Biochemist: Which surface of the MerR family transcriptional regulator does this 93-residue minibinder cover?

The target sequence is: MSKIVVTQATVIGKTRALSAEELAHACDAEVEWVARLVEVGIVPARGRQPAEWRFYSLDLRRAREARRLERDMGAGLDAAALILDLCQEVRQLKARLRALGEPPA

The starting binder is: DLRRRERRLERRVRAFERSQDPEIEGFIDALAREEDFNERAYRRAERRVRRGVDRRNLEEIRRSLRLLRKELRIIQKVFKKKRKILKKFKKKQ

Computed backbone of the complex, before any changes:
Amino acid sequence: MSKIVVTQATVIGKTRALSAEELAHACDAEVEWVARLVEVGIVPARGRQPAEWRFYSLDLRRAREARRLERDMGAGLDAAALILDLCQEVRQLKARLRALGEPPA
Amino acid sequence: DLRRRERRLERRVRAFERSQDPEIEGFIDALAREEDFNERAYRRAERRVRRGVDRRNLEEIRRSLRLLRKELRIIQKVFKKKRKILKKFKKKQ
């Protein structure tokens, strides 16, 4: 079966929910690892039970960043969670300050 | 809201204080430099902003900046302490 490249060009503006298994696969990890992400609060739990958890594109981005920190820098998930939260706050503040400092278009 | 974000960051800093992850120090130092840049940008915005809604946004930004500076300073002190411990350990070898 040939590989079909259906990438960013076919995104049609609809958010796709991922299961915990799909999120784990996208990060080259196991479902137990996703449960740890939820435990430390890197991604939120949206569902009554782990089998019903739903994850969206922003969750995937954060999960991949956490995986990169874990694999590339040897950071434990507690450290990764701290780094990701700090990065988010620094980036948000920068963007908000830039918007206030820019003249009207 | 900001109080929930404050408590979450404080919990994560405490968890980090107990951990042995020295490799993130450079990352934290880089974030601290970005925060210094944000502080300068805040002072410039404070002098220029006139609209009421933008001034409320600026007040929220100021509170967030104070929290972030506090947490980054605490984390940097943790790394300084960990370096001193490692230095003593190496001398005993």

Structural biologist: Mostly one long target helix, from about Asp78 to Leu100, together with the loop before it and the backbone of Val40 and Gly41. That helix presents a hydrophobic stripe bordered by charged residues, and the binder's three helices lie against it. All structures and binding effects here are computed, and none of these binders has been made or assayed.

Biochemist: What does the binder substitution p.Val53Glu do?

Structural biologist: Predicted binding is essentially unchanged. Neither valine nor glutamate at this loop position keeps contact with the target, so the starting design remains the current lead.

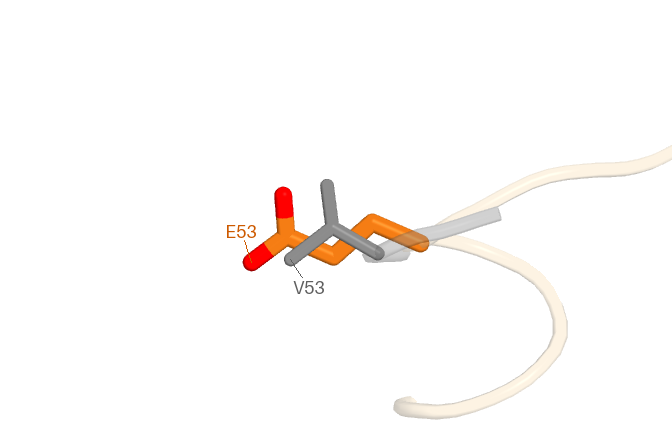
Close-up of p.Val53Glu, with the old side chain gray and the new one orange; target residues, otherwise blue, are too distant to appear. Here and below, any dashes link polar atoms that lie close in one sampled model; the text goes by what most predictions agree on, which may be fewer bonds.

Biochemist: What about p.Arg12Tyr?

Structural biologist: It is predicted to weaken binding greatly. In helix 1, binder Arg12 hydrogen-bonds to the backbone of target Val40 and Gly41, lies against Ala81, Leu82 and Asp85, and forms a salt bridge with Asp85. Tyrosine lacks that positive charge, but this candidate cannot be placed reliably on the target, so its contacts are unknown.

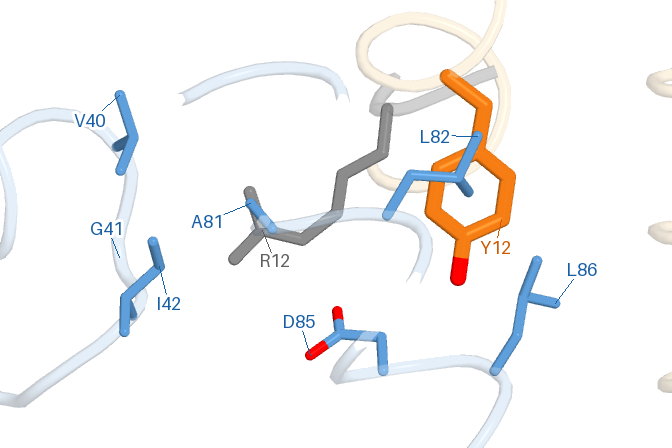
The p.Arg12Tyr candidate laid onto the earlier pose, with target residues including Val40, Gly41 and Asp85.

Biochemist: And p.Glu23Ser?

Structural biologist: Predicted binding is greatly improved, and this becomes the current lead. The loop glutamate only grazes target Met73, while serine brushes Met73, Gly74 and Ala75. Removing a charge beside a hydrophobic side chain and backbone carbonyls may help, though such light contacts do not establish the cause. Elsewhere, binder Arg5 gains a hydrogen bond to target Gln92 and binder Leu9 meets target Leu86, while binder Ala15 leaves target Asp78.

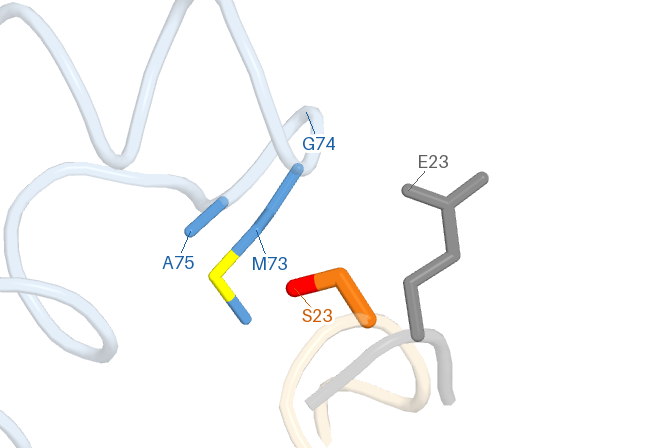
The p.Glu23Ser substitution beside target Met73, Gly74 and Ala75.

Biochemist: How does p.Glu10Gln compare with that lead?

Structural biologist: It leaves predicted binding about the same. Neither side chain at this helix 1 position engages the target consistently, and the lead keeps glutamate.

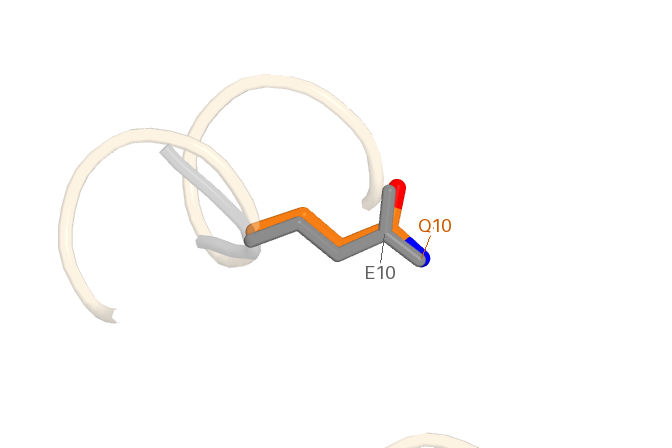
The p.Glu10Gln substitution, with no target residue near enough to draw.

Biochemist: What happens with p.Phe16Leu?

Structural biologist: Predicted binding is sharply reduced. The helix 1 phenylalanine rests against target Leu82, whereas leucine meets Ala79 instead, and binder Arg8 loses its salt bridge with target Asp85. Both side chains are hydrophobic, so the ring's size and shape probably matter.

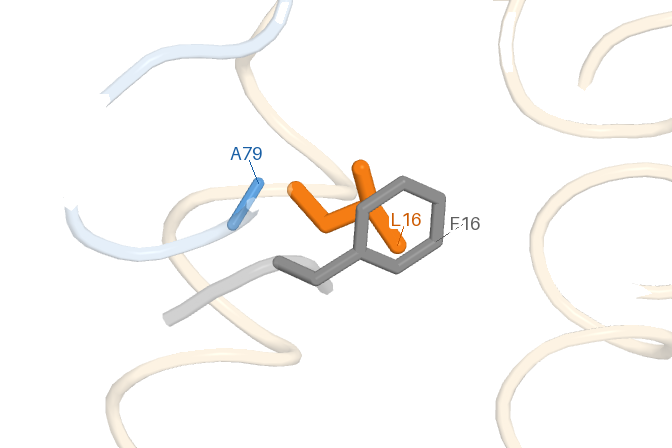
The p.Phe16Leu substitution near target Ala79, with the old binder laid onto the new pose.

Biochemist: And p.Tyr42Leu?

Structural biologist: There is little change in predicted binding, so tyrosine stays. Either side chain reaches target Leu97 from helix 2, suggesting that this hydrophobic contact needs neither a ring nor a hydroxyl.

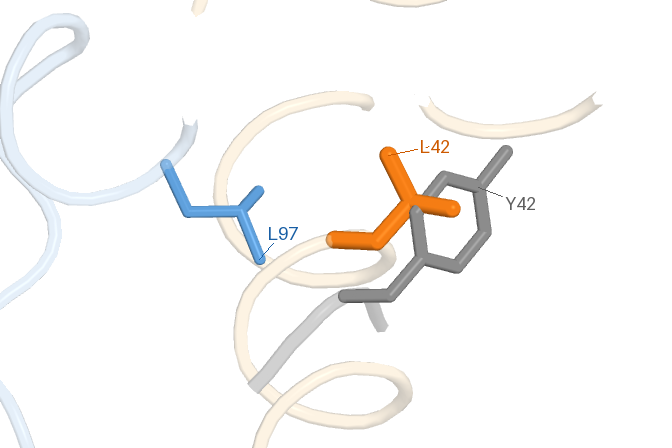
The p.Tyr42Leu substitution beside target Leu97.

Biochemist: How does p.Glu34Gln fare?

Structural biologist: Predicted binding is about level, and the lead stands. This helix 2 glutamate forms a salt bridge with target Lys94 in the starting design, but only skims Val90 and Lys94 in the current lead. Glutamine settles against Val90, so the charge appears dispensable.

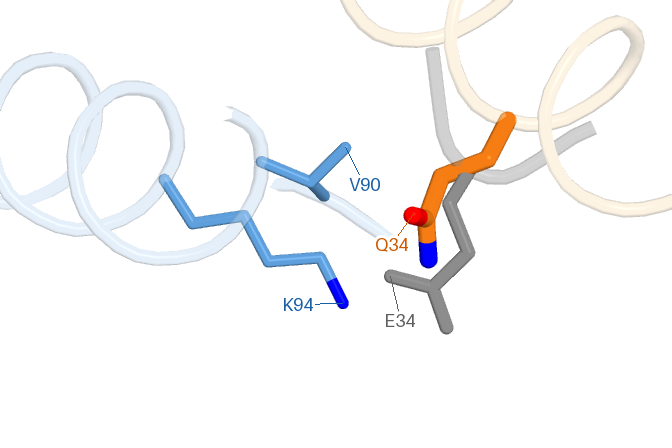
The p.Glu34Gln substitution with target Val90 and Lys94.

Biochemist: What does p.Arg12His do?

Structural biologist: It is predicted to weaken binding severely. Histidine retains contact with target Leu82 but loses the backbone hydrogen bonds and the Asp85 salt bridge. Being shorter and mostly neutral, it presumably cannot span those partners as arginine does.

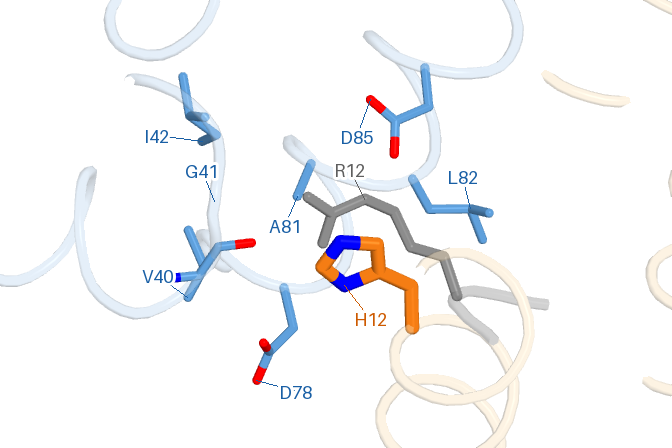
The p.Arg12His substitution among target residues including Val40, Gly41, Leu82 and Asp85.

Biochemist: What about p.Asp21Glu?

Structural biologist: Predicted binding is greatly reduced. Both loop residues hydrogen-bond to the backbone of target Gly76 and touch Ala79, so the local contacts do not explain it. Binder Ile28 and Leu31 do lose contact with target Ile83 and Val90, respectively; perhaps accommodating the extra methylene disturbs the neighbouring helix.

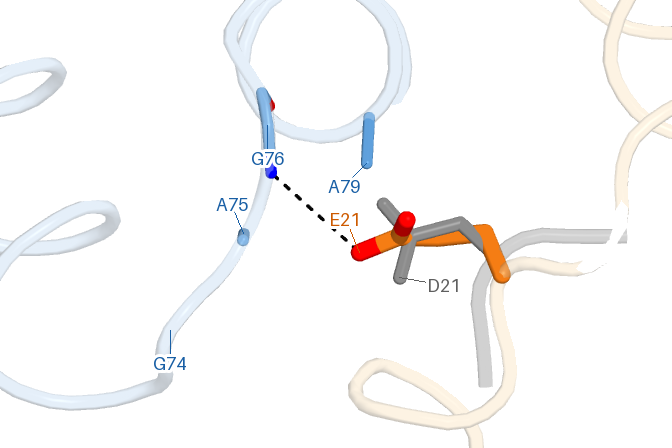
The p.Asp21Glu substitution with target Gly74, Ala75, Gly76 and Ala79.

Biochemist: And p.Arg12Met?

Structural biologist: This candidate's predicted binding is much reduced. Methionine lies against target Leu82 and Leu86 but replaces none of arginine's polar interactions. The pose shifts, and binder Arg8 also loses its salt bridge with target Asp85. A long, flexible chain alone seems insufficient.

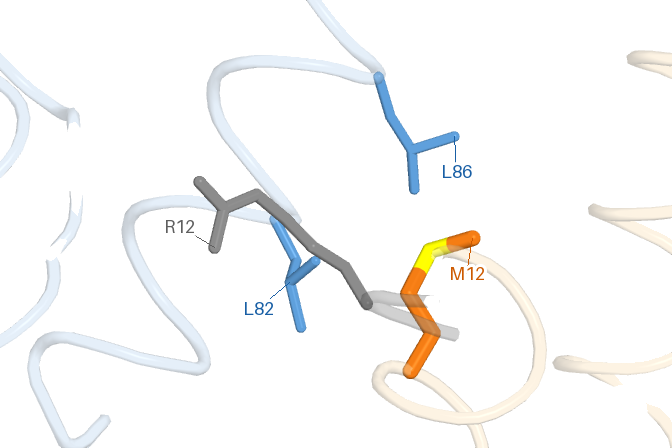
The p.Arg12Met substitution near target Leu82 and Leu86, with the old binder laid onto the new pose.

Biochemist: How does p.Arg12Ile compare?

Structural biologist: It is predicted to weaken binding by a wide margin. Branched, nonpolar isoleucine touches target Leu82, but its side chain can neither hydrogen-bond to Val40 and Gly41 nor pair with Asp85. Losing that polar network is the likeliest explanation common to these arginine replacements.

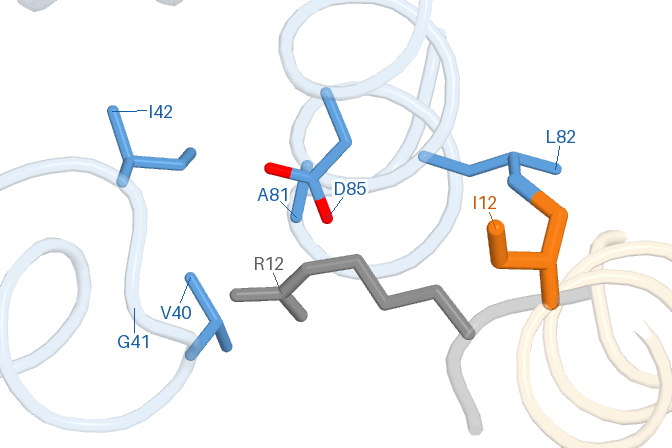
The p.Arg12Ile substitution with target residues including Val40, Gly41, Leu82 and Asp85.

Biochemist: What happens with p.Ser23Tyr?

Structural biologist: Predicted binding is reduced, so serine stays. Tyrosine presses against target Gly74, where serine only brushes Met73 through Ala75. Since serine also outranks glutamate, this spot may favor a small side chain, and neutrality alone is apparently not enough.

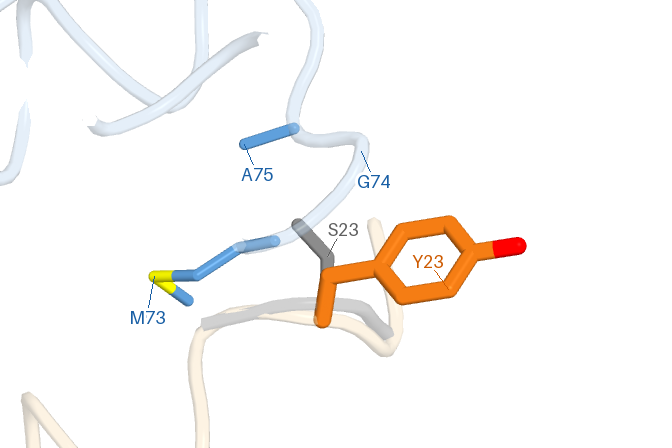
The p.Ser23Tyr substitution beside target Met73, Gly74 and Ala75.

Biochemist: And p.Lys82Leu?

Structural biologist: It is predicted to strengthen binding, and it joins p.Glu23Ser in the current lead. The helix 3 lysine has no lasting target contact, whereas the new binder Leu82 meets the target's own Leu82, plausibly extending the hydrophobic interface. The pose also shifts: binder Leu9 gains contact with target Asp85, while binder Ile28 and Leu31 part from target Ile83 and Val90. The benefit may therefore involve more than the leucine pair.

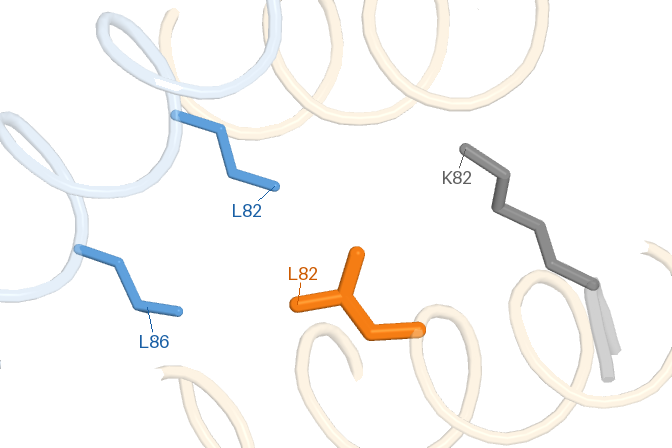
The p.Lys82Leu substitution near target Leu82 and Leu86, with the old binder laid onto the new pose.

Biochemist: What does p.Ala41Glu do on that background?

Structural biologist: Predicted binding is effectively unaltered, and alanine is retained. Both residues contact target Leu97 from helix 2. Glutamate may offer its methylenes to the leucine while leaving its charge in solvent.

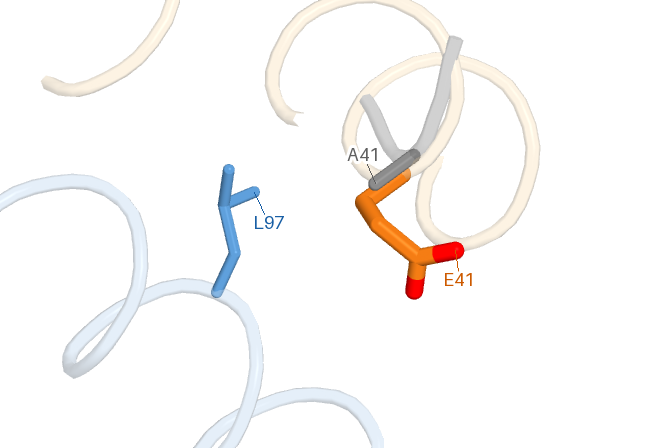
The p.Ala41Glu substitution beside target Leu97.

Biochemist: What about p.Asp21Ser?

Structural biologist: That substitution is predicted to weaken binding. Serine makes only glancing contact with target Gly76 and Ala79 and loses aspartate's hydrogen bond to the Gly76 backbone. Taken with the glutamate candidate, this suggests that the loop favors a carboxylate at aspartate's particular reach.

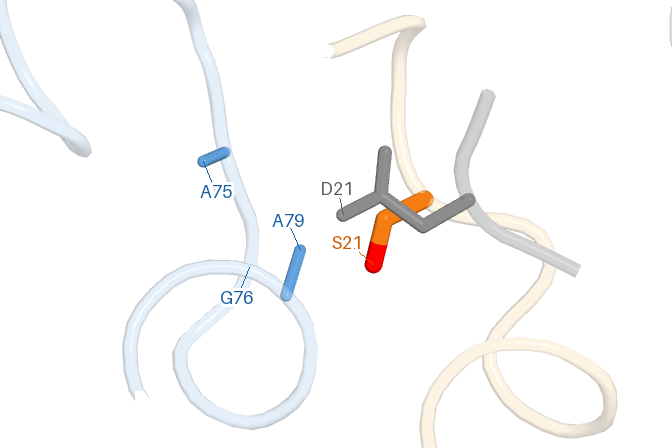
The p.Asp21Ser substitution with target Ala75, Gly76 and Ala79.

Biochemist: How does p.Asn38Ala fare?

Structural biologist: Predicted binding holds roughly steady, and the lead keeps asparagine. From helix 2, it hydrogen-bonds to the backbone of target Val90 and contacts Leu93, Lys94 and Leu97, while alanine just grazes the two leucines. A salt bridge gained between binder Glu34 and target Lys94 might compensate, or asparagine's contacts may simply contribute little.

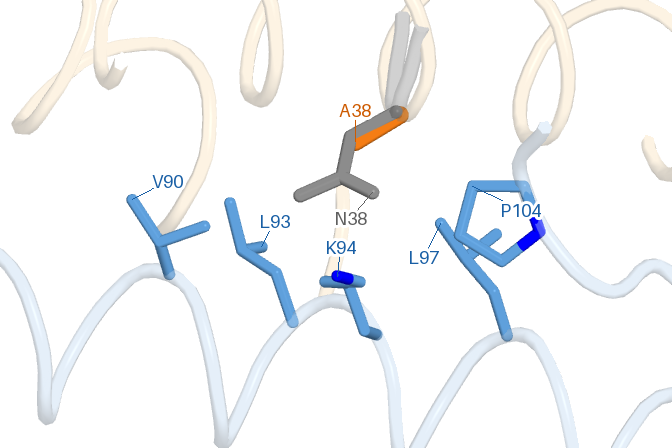
The p.Asn38Ala substitution among target residues including Val90, Leu93, Lys94 and Leu97.

Biochemist: And p.Leu65Phe?

Structural biologist: No appreciable change in binding is predicted, so leucine stays. Both side chains meet target Leu100 from helix 3, and the larger ring seems to be accommodated without adding any advantage.

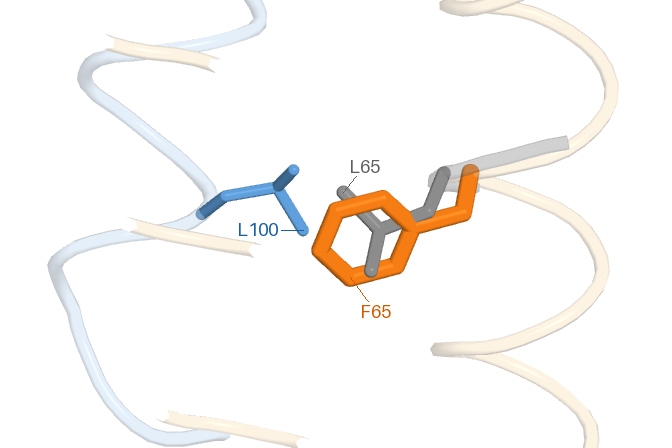
The p.Leu65Phe substitution beside target Leu100.

Biochemist: Which candidate ranks highest overall?

Structural biologist: The one carrying p.Glu23Ser/p.Lys82Leu. Its predicted binding is greatly improved over the start, and its interface is modelled with confidence.

Its sequence is: DLRRRERRLERRVRAFERSQDPSIEGFIDALAREEDFNERAYRRAERRVRRGVDRRNLEEIRRSLRLLRKELRIIQKVFKKLRKILKKFKKKQ

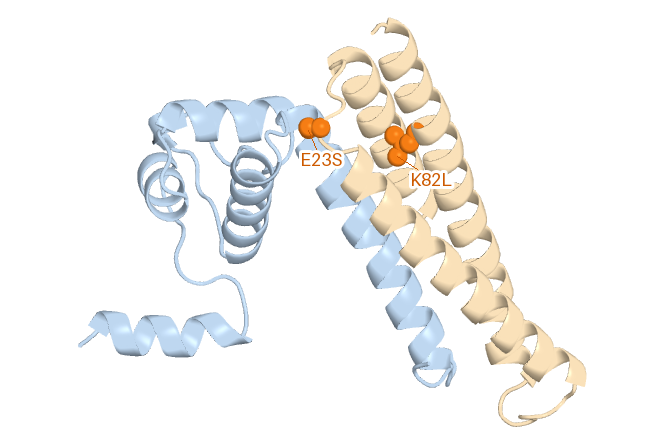
The whole final complex, with the target pale blue, the binder pale orange and the p.Glu23Ser/p.Lys82Leu side chains as orange spheres.

Biochemist: So what does this target want from a binder?

Structural biologist: The predictions favor arginine at binder position 12, linking target Asp85 to the Val40 and Gly41 backbone, and phenylalanine at 16, against target Ala79 and Leu82. In the following binder loop, they favor aspartate at 21 for the target's Gly76 backbone and a small, neutral serine at 23. Leucine at binder position 82 adds hydrophobic contact. Binder Ile24, Phe27, Leu31, Leu68 and Phe79 cover more of the hydrophobic stripe, and binder Arg5, Arg8 and Glu71 pair with target Glu89, Asp85 and Arg96, respectively, although no candidate probes those positions.

The predictions argue against giving up the binder's Arg12 network, trading its Phe16 ring for leucine, lengthening or shortening Asp21, or putting bulk or negative charge at 23. Binder positions 10 and 53, away from the target, and 34, 38, 41, 42 and 65, along the far end of the target helix, tolerate the substitutions considered without a predicted gain.